Substitutions in a minibinder directed at a bacterial phosphoglycerate mutase

Target, a 2,3-bisphosphoglycerate-dependent phosphoglycerate mutase: MAITKLVLVRHGESQWNNENRFTGWYDVDLSEKGVSEAKAAGKLLKEEGFSFDFAYTSVLKRAIHTLWNVLDELDQAWLPVEKSWKLNERHYGALQGLNKAETAEKYGDEQVKQWRRGFAVTPPELSKDDERYPGHDPRYAKLTDAELPQTEAWR

Starting binder, 65 residues: MTLKEFLKKFPNGEKILELVEKRLKEDPTARVILVTVDDDGDVKPVDIETDEDGDRPVEVYFFGR

Every structure and binding outcome described here was computed, and none was measured. The site centred on two largely hydrophobic target strands, T4–H11 and F54–T57. Nearby lay the target's nonpolar L44, L45, F50, F52, L67 and L87, and a polar region around R10, N17, E89 and K100. The starting binder had two helices and two strands. Its first strand paired with both target strands, and its second ran along target T4–R10. Each mutant was made from, and compared with, the best design so far, termed the reference, which was initially the starting binder.

(1) The L24M/F62Y mutant looked like a wash in predicted binding. In the binder's second helix, methionine rested on target T4 as leucine had, and in its second strand, tyrosine kept phenylalanine's contact with target L8. Both substitutions were conservative, and the reference was retained.

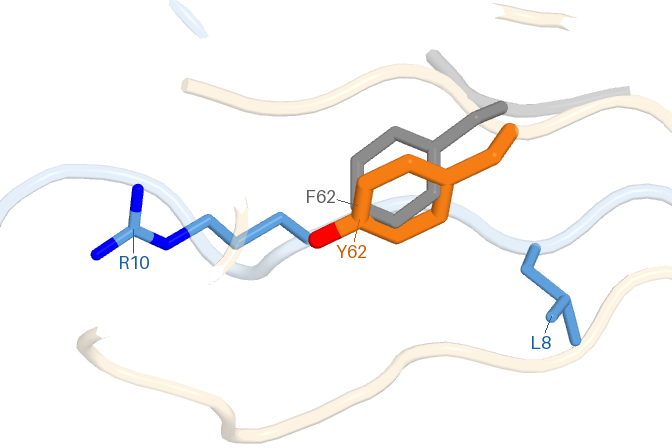
F62Y near target L8 and R10, with the old side chain gray, the new one orange and target residues blue. In every panel, a dashed line is a polar contact in that particular model; the text counts only contacts that most of the models share.

(2) After D40S and R65E, the modelled interface was plausibly as stable as before. Serine gave up the binder loop's salt bridges to target K100 and R116 and its hydrogen bond to Y92. The terminal glutamate lost arginine's contacts with target R10–E13, N17 and E37. The pose shifted, and the contacts did not explain why these losses cost so little. Neither substitution was kept.

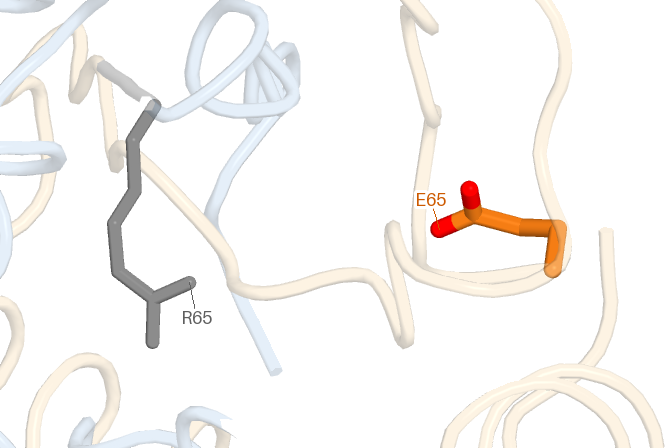
R65E, with no target residue near enough to be drawn.

(3) R31F, D38S and F63L together were likely a major setback, and no reliable complex was predicted. Binder R31 had formed a salt bridge with target D53, which phenylalanine cannot do. Binder D38 had bonded to target R10 through its backbone, while F63 had lain against V7, L44, L45 and F50. Leucine may have filled that hydrophobic patch less well, but the effects could not be separated.

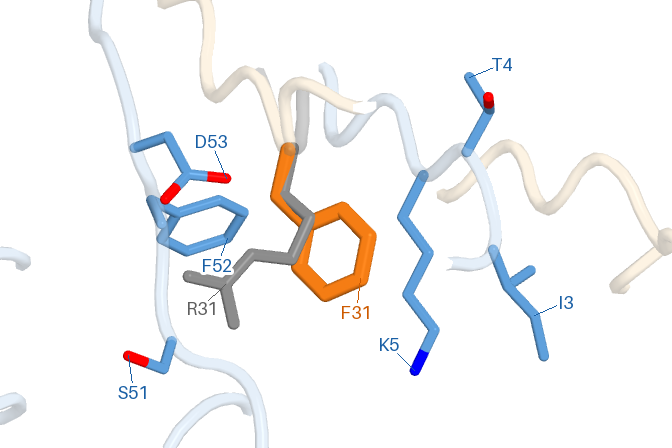
R31F beside target S51, F52 and D53.

(4) The L19F/P28A mutant was expected to bind about as avidly as the reference, which stayed in place. In the second helix, the larger ring kept leucine's contacts with target Y56 and L87 and also reached S84 and K86. In the following loop, alanine lost proline's backbone hydrogen bond to target T4. Gain and loss may have cancelled.

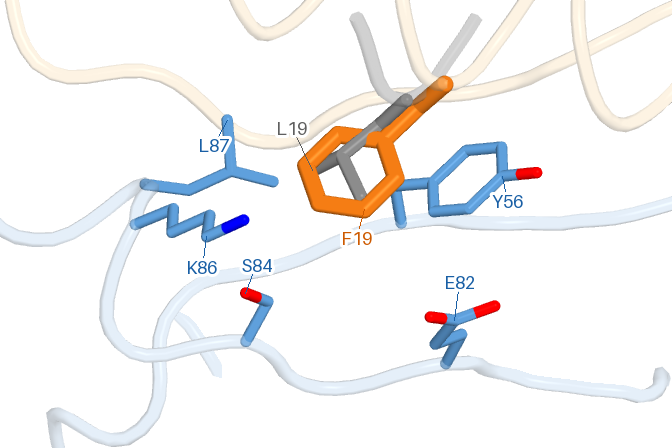
L19F among target Y56, S84, K86 and L87.

(5) With F6P and N12D, the binder was predicted to hold the target far more loosely, and it found no dependable pose. Binder F6 had touched target L8 from the first helix, which proline would tend to break. Binder N12 had hydrogen-bonded to the backbone of target N88, and aspartate lacks asparagine's side-chain donor. Either substitution could have been responsible.

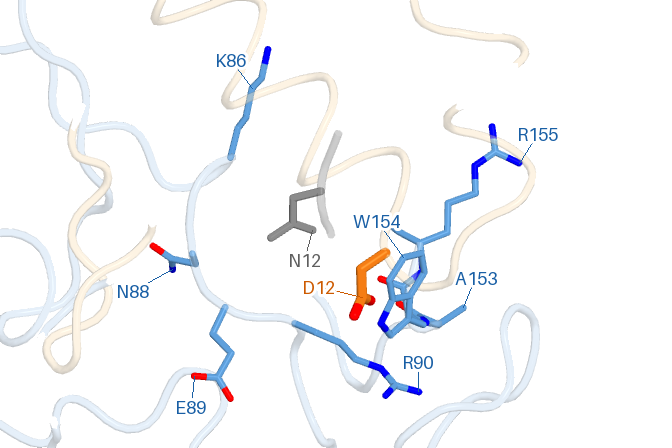
N12D near target K86, N88, E89 and R90.

(6) The computed consequence of K15A, E18Y and L34T was greatly weakened binding, without a credible pose. The two helix substitutions removed the charges that had paired binder K15 with target E152 and binder E18 with target K86. In the first strand, L34 had packed against target L8, Y56 and L87, a nonpolar surface probably ill suited to the smaller, polar threonine.

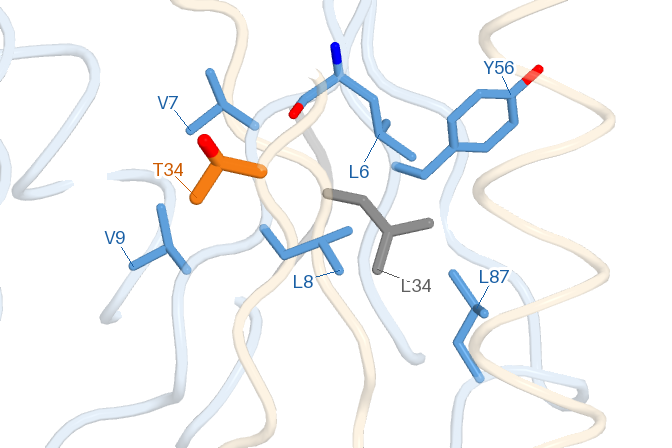
L34T near target L8, Y56 and L87.

(7) The R23T/L34M mutant looked like a large step backward in the prediction. Threonine in the second helix lost arginine's packing against target F54 and Y56. The binder adopted a different pose, in which M34 met target V7, L45 and F50 and lacked leucine's backbone bonds to V7 and V9. Keeping position 34 hydrophobic was thus insufficient in this combination.

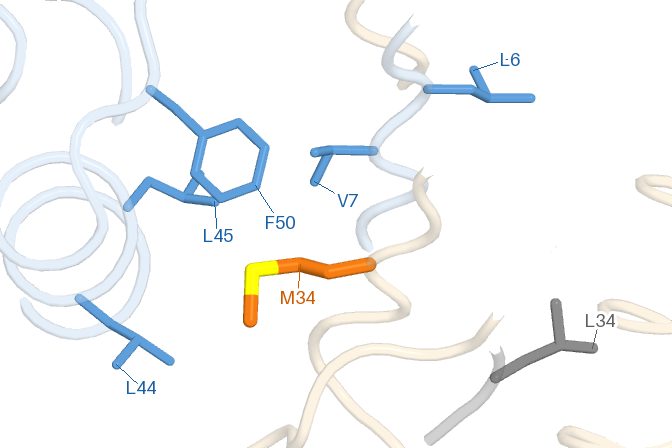
M34 of the L34M substitution near target V7, L45 and F50.

(8) The predicted interface after P11S, V32A and F62Y was plausibly more stable, and this mutant became the reference. Serine kept the binder loop's contact with target W154, and Y62 touched R10 as well as L8. Whereas V32 had paired with target K5 and V7, A32 paired with D53 and lay against F52. The first strand had slipped by one residue, so that binder I33 took over the former role of V32, and L34 that of I33. The small alanine may have favored this register, although no mutant isolated it.

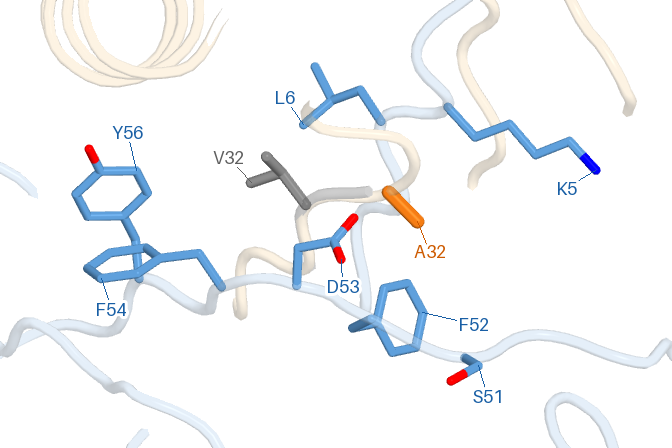
V32A amid target K5, L6, F52 and D53.

(9) S11M with N12L was likely a setback for predicted binding and was not kept. In the loop between the binder's helices, methionine exchanged serine's contact with target W154 for R90 and E152. Leucine touched target L87 but lost asparagine's hydrogen bonds to the backbone of L87 and N88. Nonpolar packing apparently did not compensate for them.

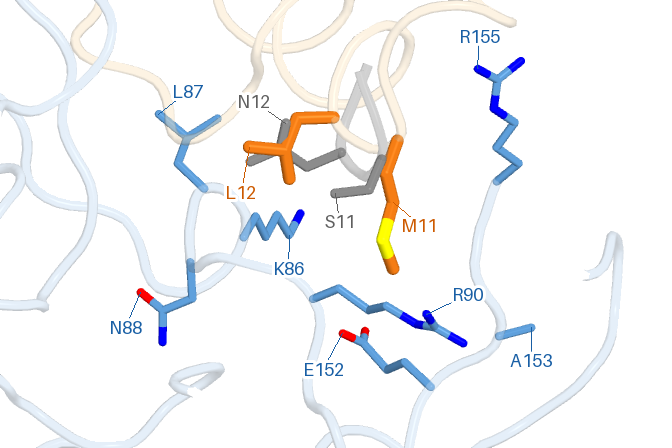
S11M and N12L near target L87, N88, R90 and E152.

(10) The K9E/N12L mutant was expected to bind less avidly than the reference. Binder K9, in the first helix, had only grazed target W154, and glutamate made no lasting contact. L12 again forfeited the hydrogen bonds to target L87 and N88. Its recurrence pointed to N12L as the probable cause, though it was never tested alone.

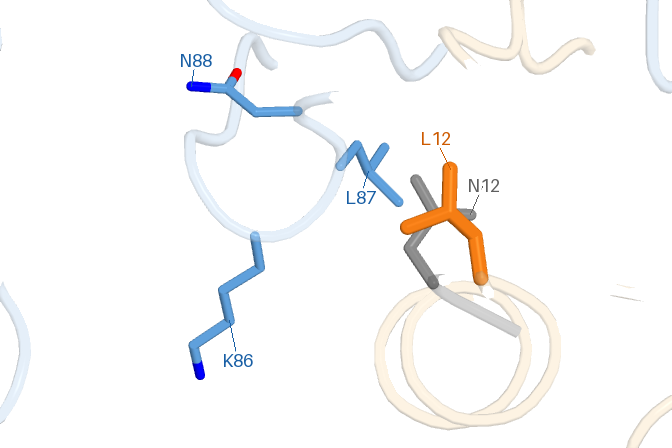
N12L beside target K86, L87 and N88.

(11) After I16V and V20F, the modelled binder held on about as tightly as the reference, which was retained. Both positions lay in the second helix. The shorter V16 drew back from target L87, whereas the larger F20 kept its contact with L6 and extended to T4. This face seemed to tolerate some redistribution of hydrophobic bulk.

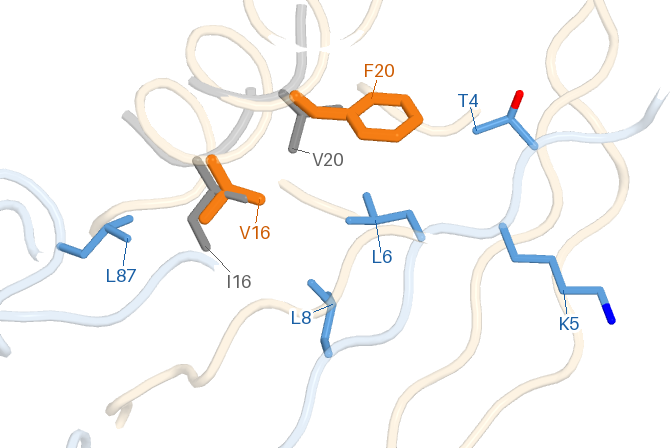
V20F and I16V near target T4, L6, L8 and L87.

(12) The predicted consequence of T36I and D39E was greatly strengthened binding, and both were carried into a new reference. In the first strand, T36 had hydrogen-bonded to target T57 and touched L67. Isoleucine gave up that bond but packed against V9, H11, T57, A63, T66 and L67, suggesting that this pocket preferred nonpolar bulk. In the adjoining loop, D39 had scarcely reached target R10, whereas E39 bonded to R10 and H11 through its backbone, despite lying near the like-charged E89. The credit could not be divided between the two.

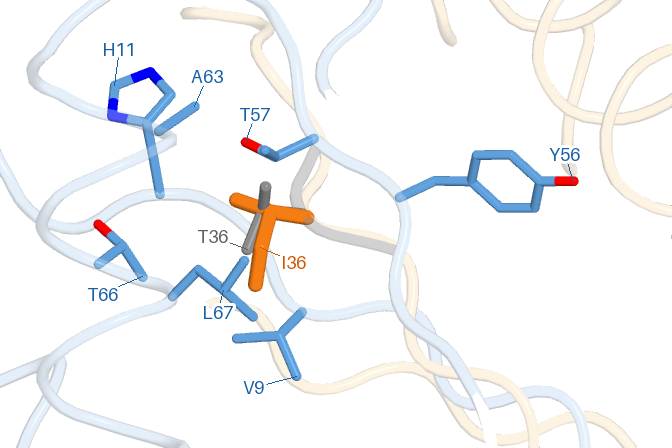
T36I among target V9, H11, T57, A63, T66 and L67.

(13) The V35L/P57M/R65Y mutant looked like a step backward in modelled binding. L35 reproduced valine's strand contacts, and M57 lost proline's packing on target I3 while adding a backbone bond to A2. The terminal tyrosine removed a like-charge approach to target R10 and packed more widely, reaching H11, G12 and A41. These contacts did not readily explain the decline, although leucine generally favors strands less than valine does.

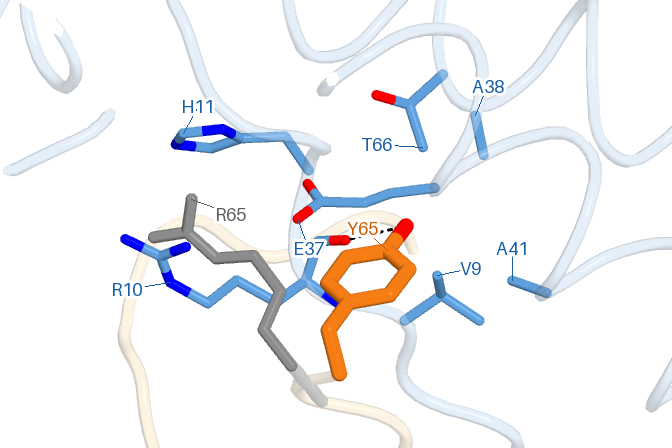
R65Y near target R10, H11, E37 and A41.

(14) With I16L, D40T and R56H, the computed interface was plausibly less stable. L16 still touched target L87, but H56 lost arginine's hydrogen bond to T4. Threonine surrendered the binder loop's bonds to target R10, N17, T23 and E89 and its salt bridge with K100. That loss may have mattered, but D40S had been tolerated in mutant 2, so any need for aspartate probably depended on the newer arrangement of the loop.

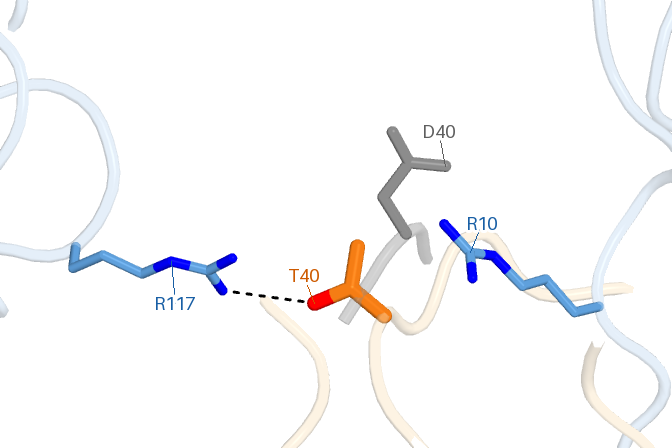
D40T with target R10 and R117.

(15) L34P with P57E was likely a severe setback, as no trustworthy pose was predicted. Since the register shift, binder L34 had packed against target V7, V9, F52, A55 and L67 and paired with F54 and Y56. Proline has no backbone NH and probably disrupted that pairing. The glutamate also removed the ring that had rested on target I3.

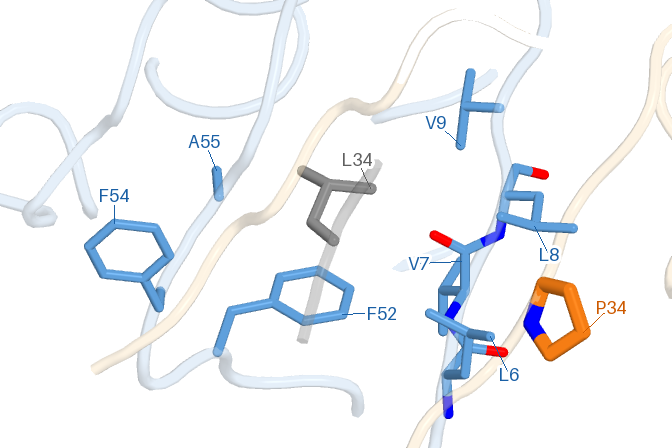
L34P near target V7, V9, F52, F54 and A55.

(16) The P57K/E59D/Y61F mutant was predicted to bind less avidly than the reference. The original residues, in and just before the second strand, had paired with target T4, L6 and L8 and packed against I3, K5, V7 and F50. None of the replacements kept a stable contact. The strand appeared to have loosened, perhaps partly because aspartate is a poor strand former.

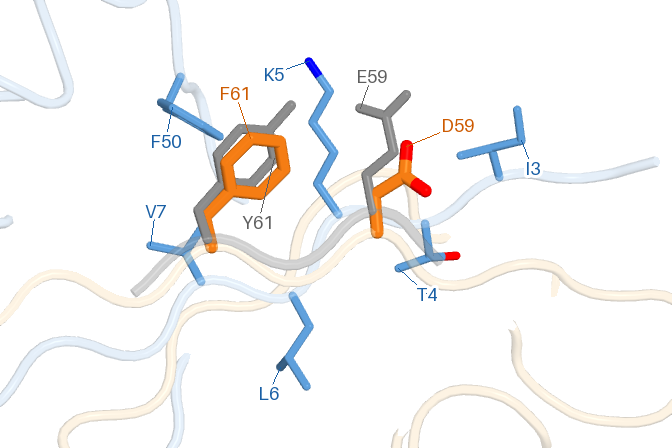
Y61F and E59D along target I3–V7 and F50.

(17) After L34V, G41D and Y62R, the binder was expected to hold on far more loosely. V34 kept the backbone pairing but no longer reached target V9 or L67. R62 retained only a glancing contact with target L8 and lost tyrosine's packing on R10, which shares its charge. In the loop, D41 gained salt bridges to target R116 and R117 and a hydrogen bond to Y92, which apparently could not offset the lost packing.

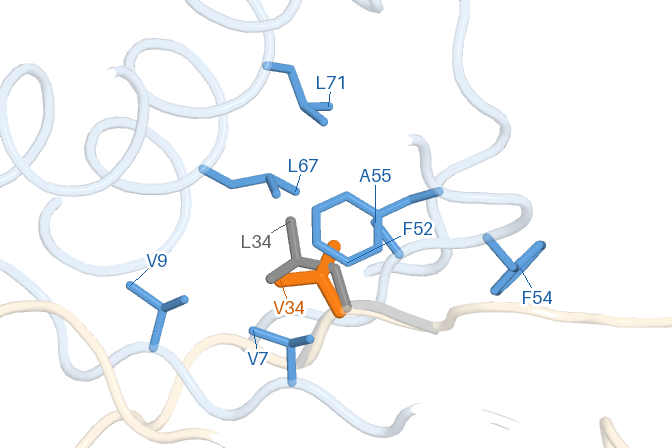
L34V among target V7, V9, F52, A55 and L67.

The best design overall was mutant 12, which carried P11S, V32A, T36I, D39E and F62Y. It was predicted, with a confidently modelled interface, to bind far better than the starting binder.

Final binder: MTLKEFLKKFSNGEKILELVEKRLKEDPTARAILVIVDEDGDVKPVDIETDEDGDRPVEVYYFGR

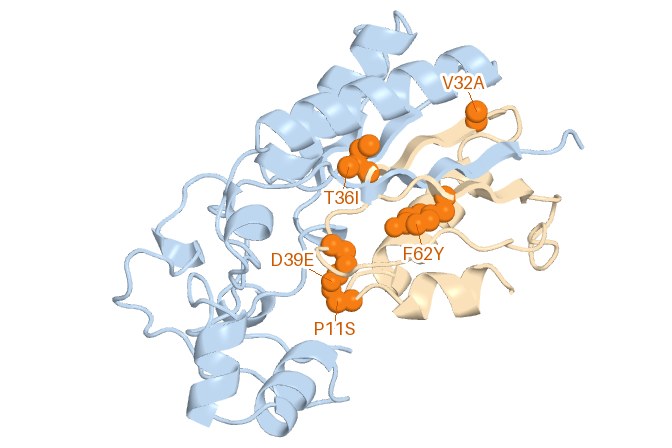
The final complex, with the target pale blue, the binder pale orange and side chains that differ from the start as orange spheres.

For this target, the predictions favored backbone pairing along two binder strands, supported by hydrophobic side chains. In the first strand, the best arrangement had a small residue at 32, leucine at 34 reaching target V9 and L67, and isoleucine at 36 filling the pocket by A63 and T66. In the second, it had aromatic residues at 61–63 covering target V7, L8, L44, L45 and F50. The preferred loops were polar, with asparagine at 12 bonding to the target backbone near L87, and E39 and D40 anchored around target R10, H11 and K100. Hydrophobic exchanges at binder positions 19, 20 and 24 were tolerated. The predictions argued against replacing L34 or N12, introducing proline into a helix or strand, altering P57, E59 and Y61 together, and trading packing for peripheral salt bridges. Because every mutant combined substitutions, these preferences for individual positions remained inferences.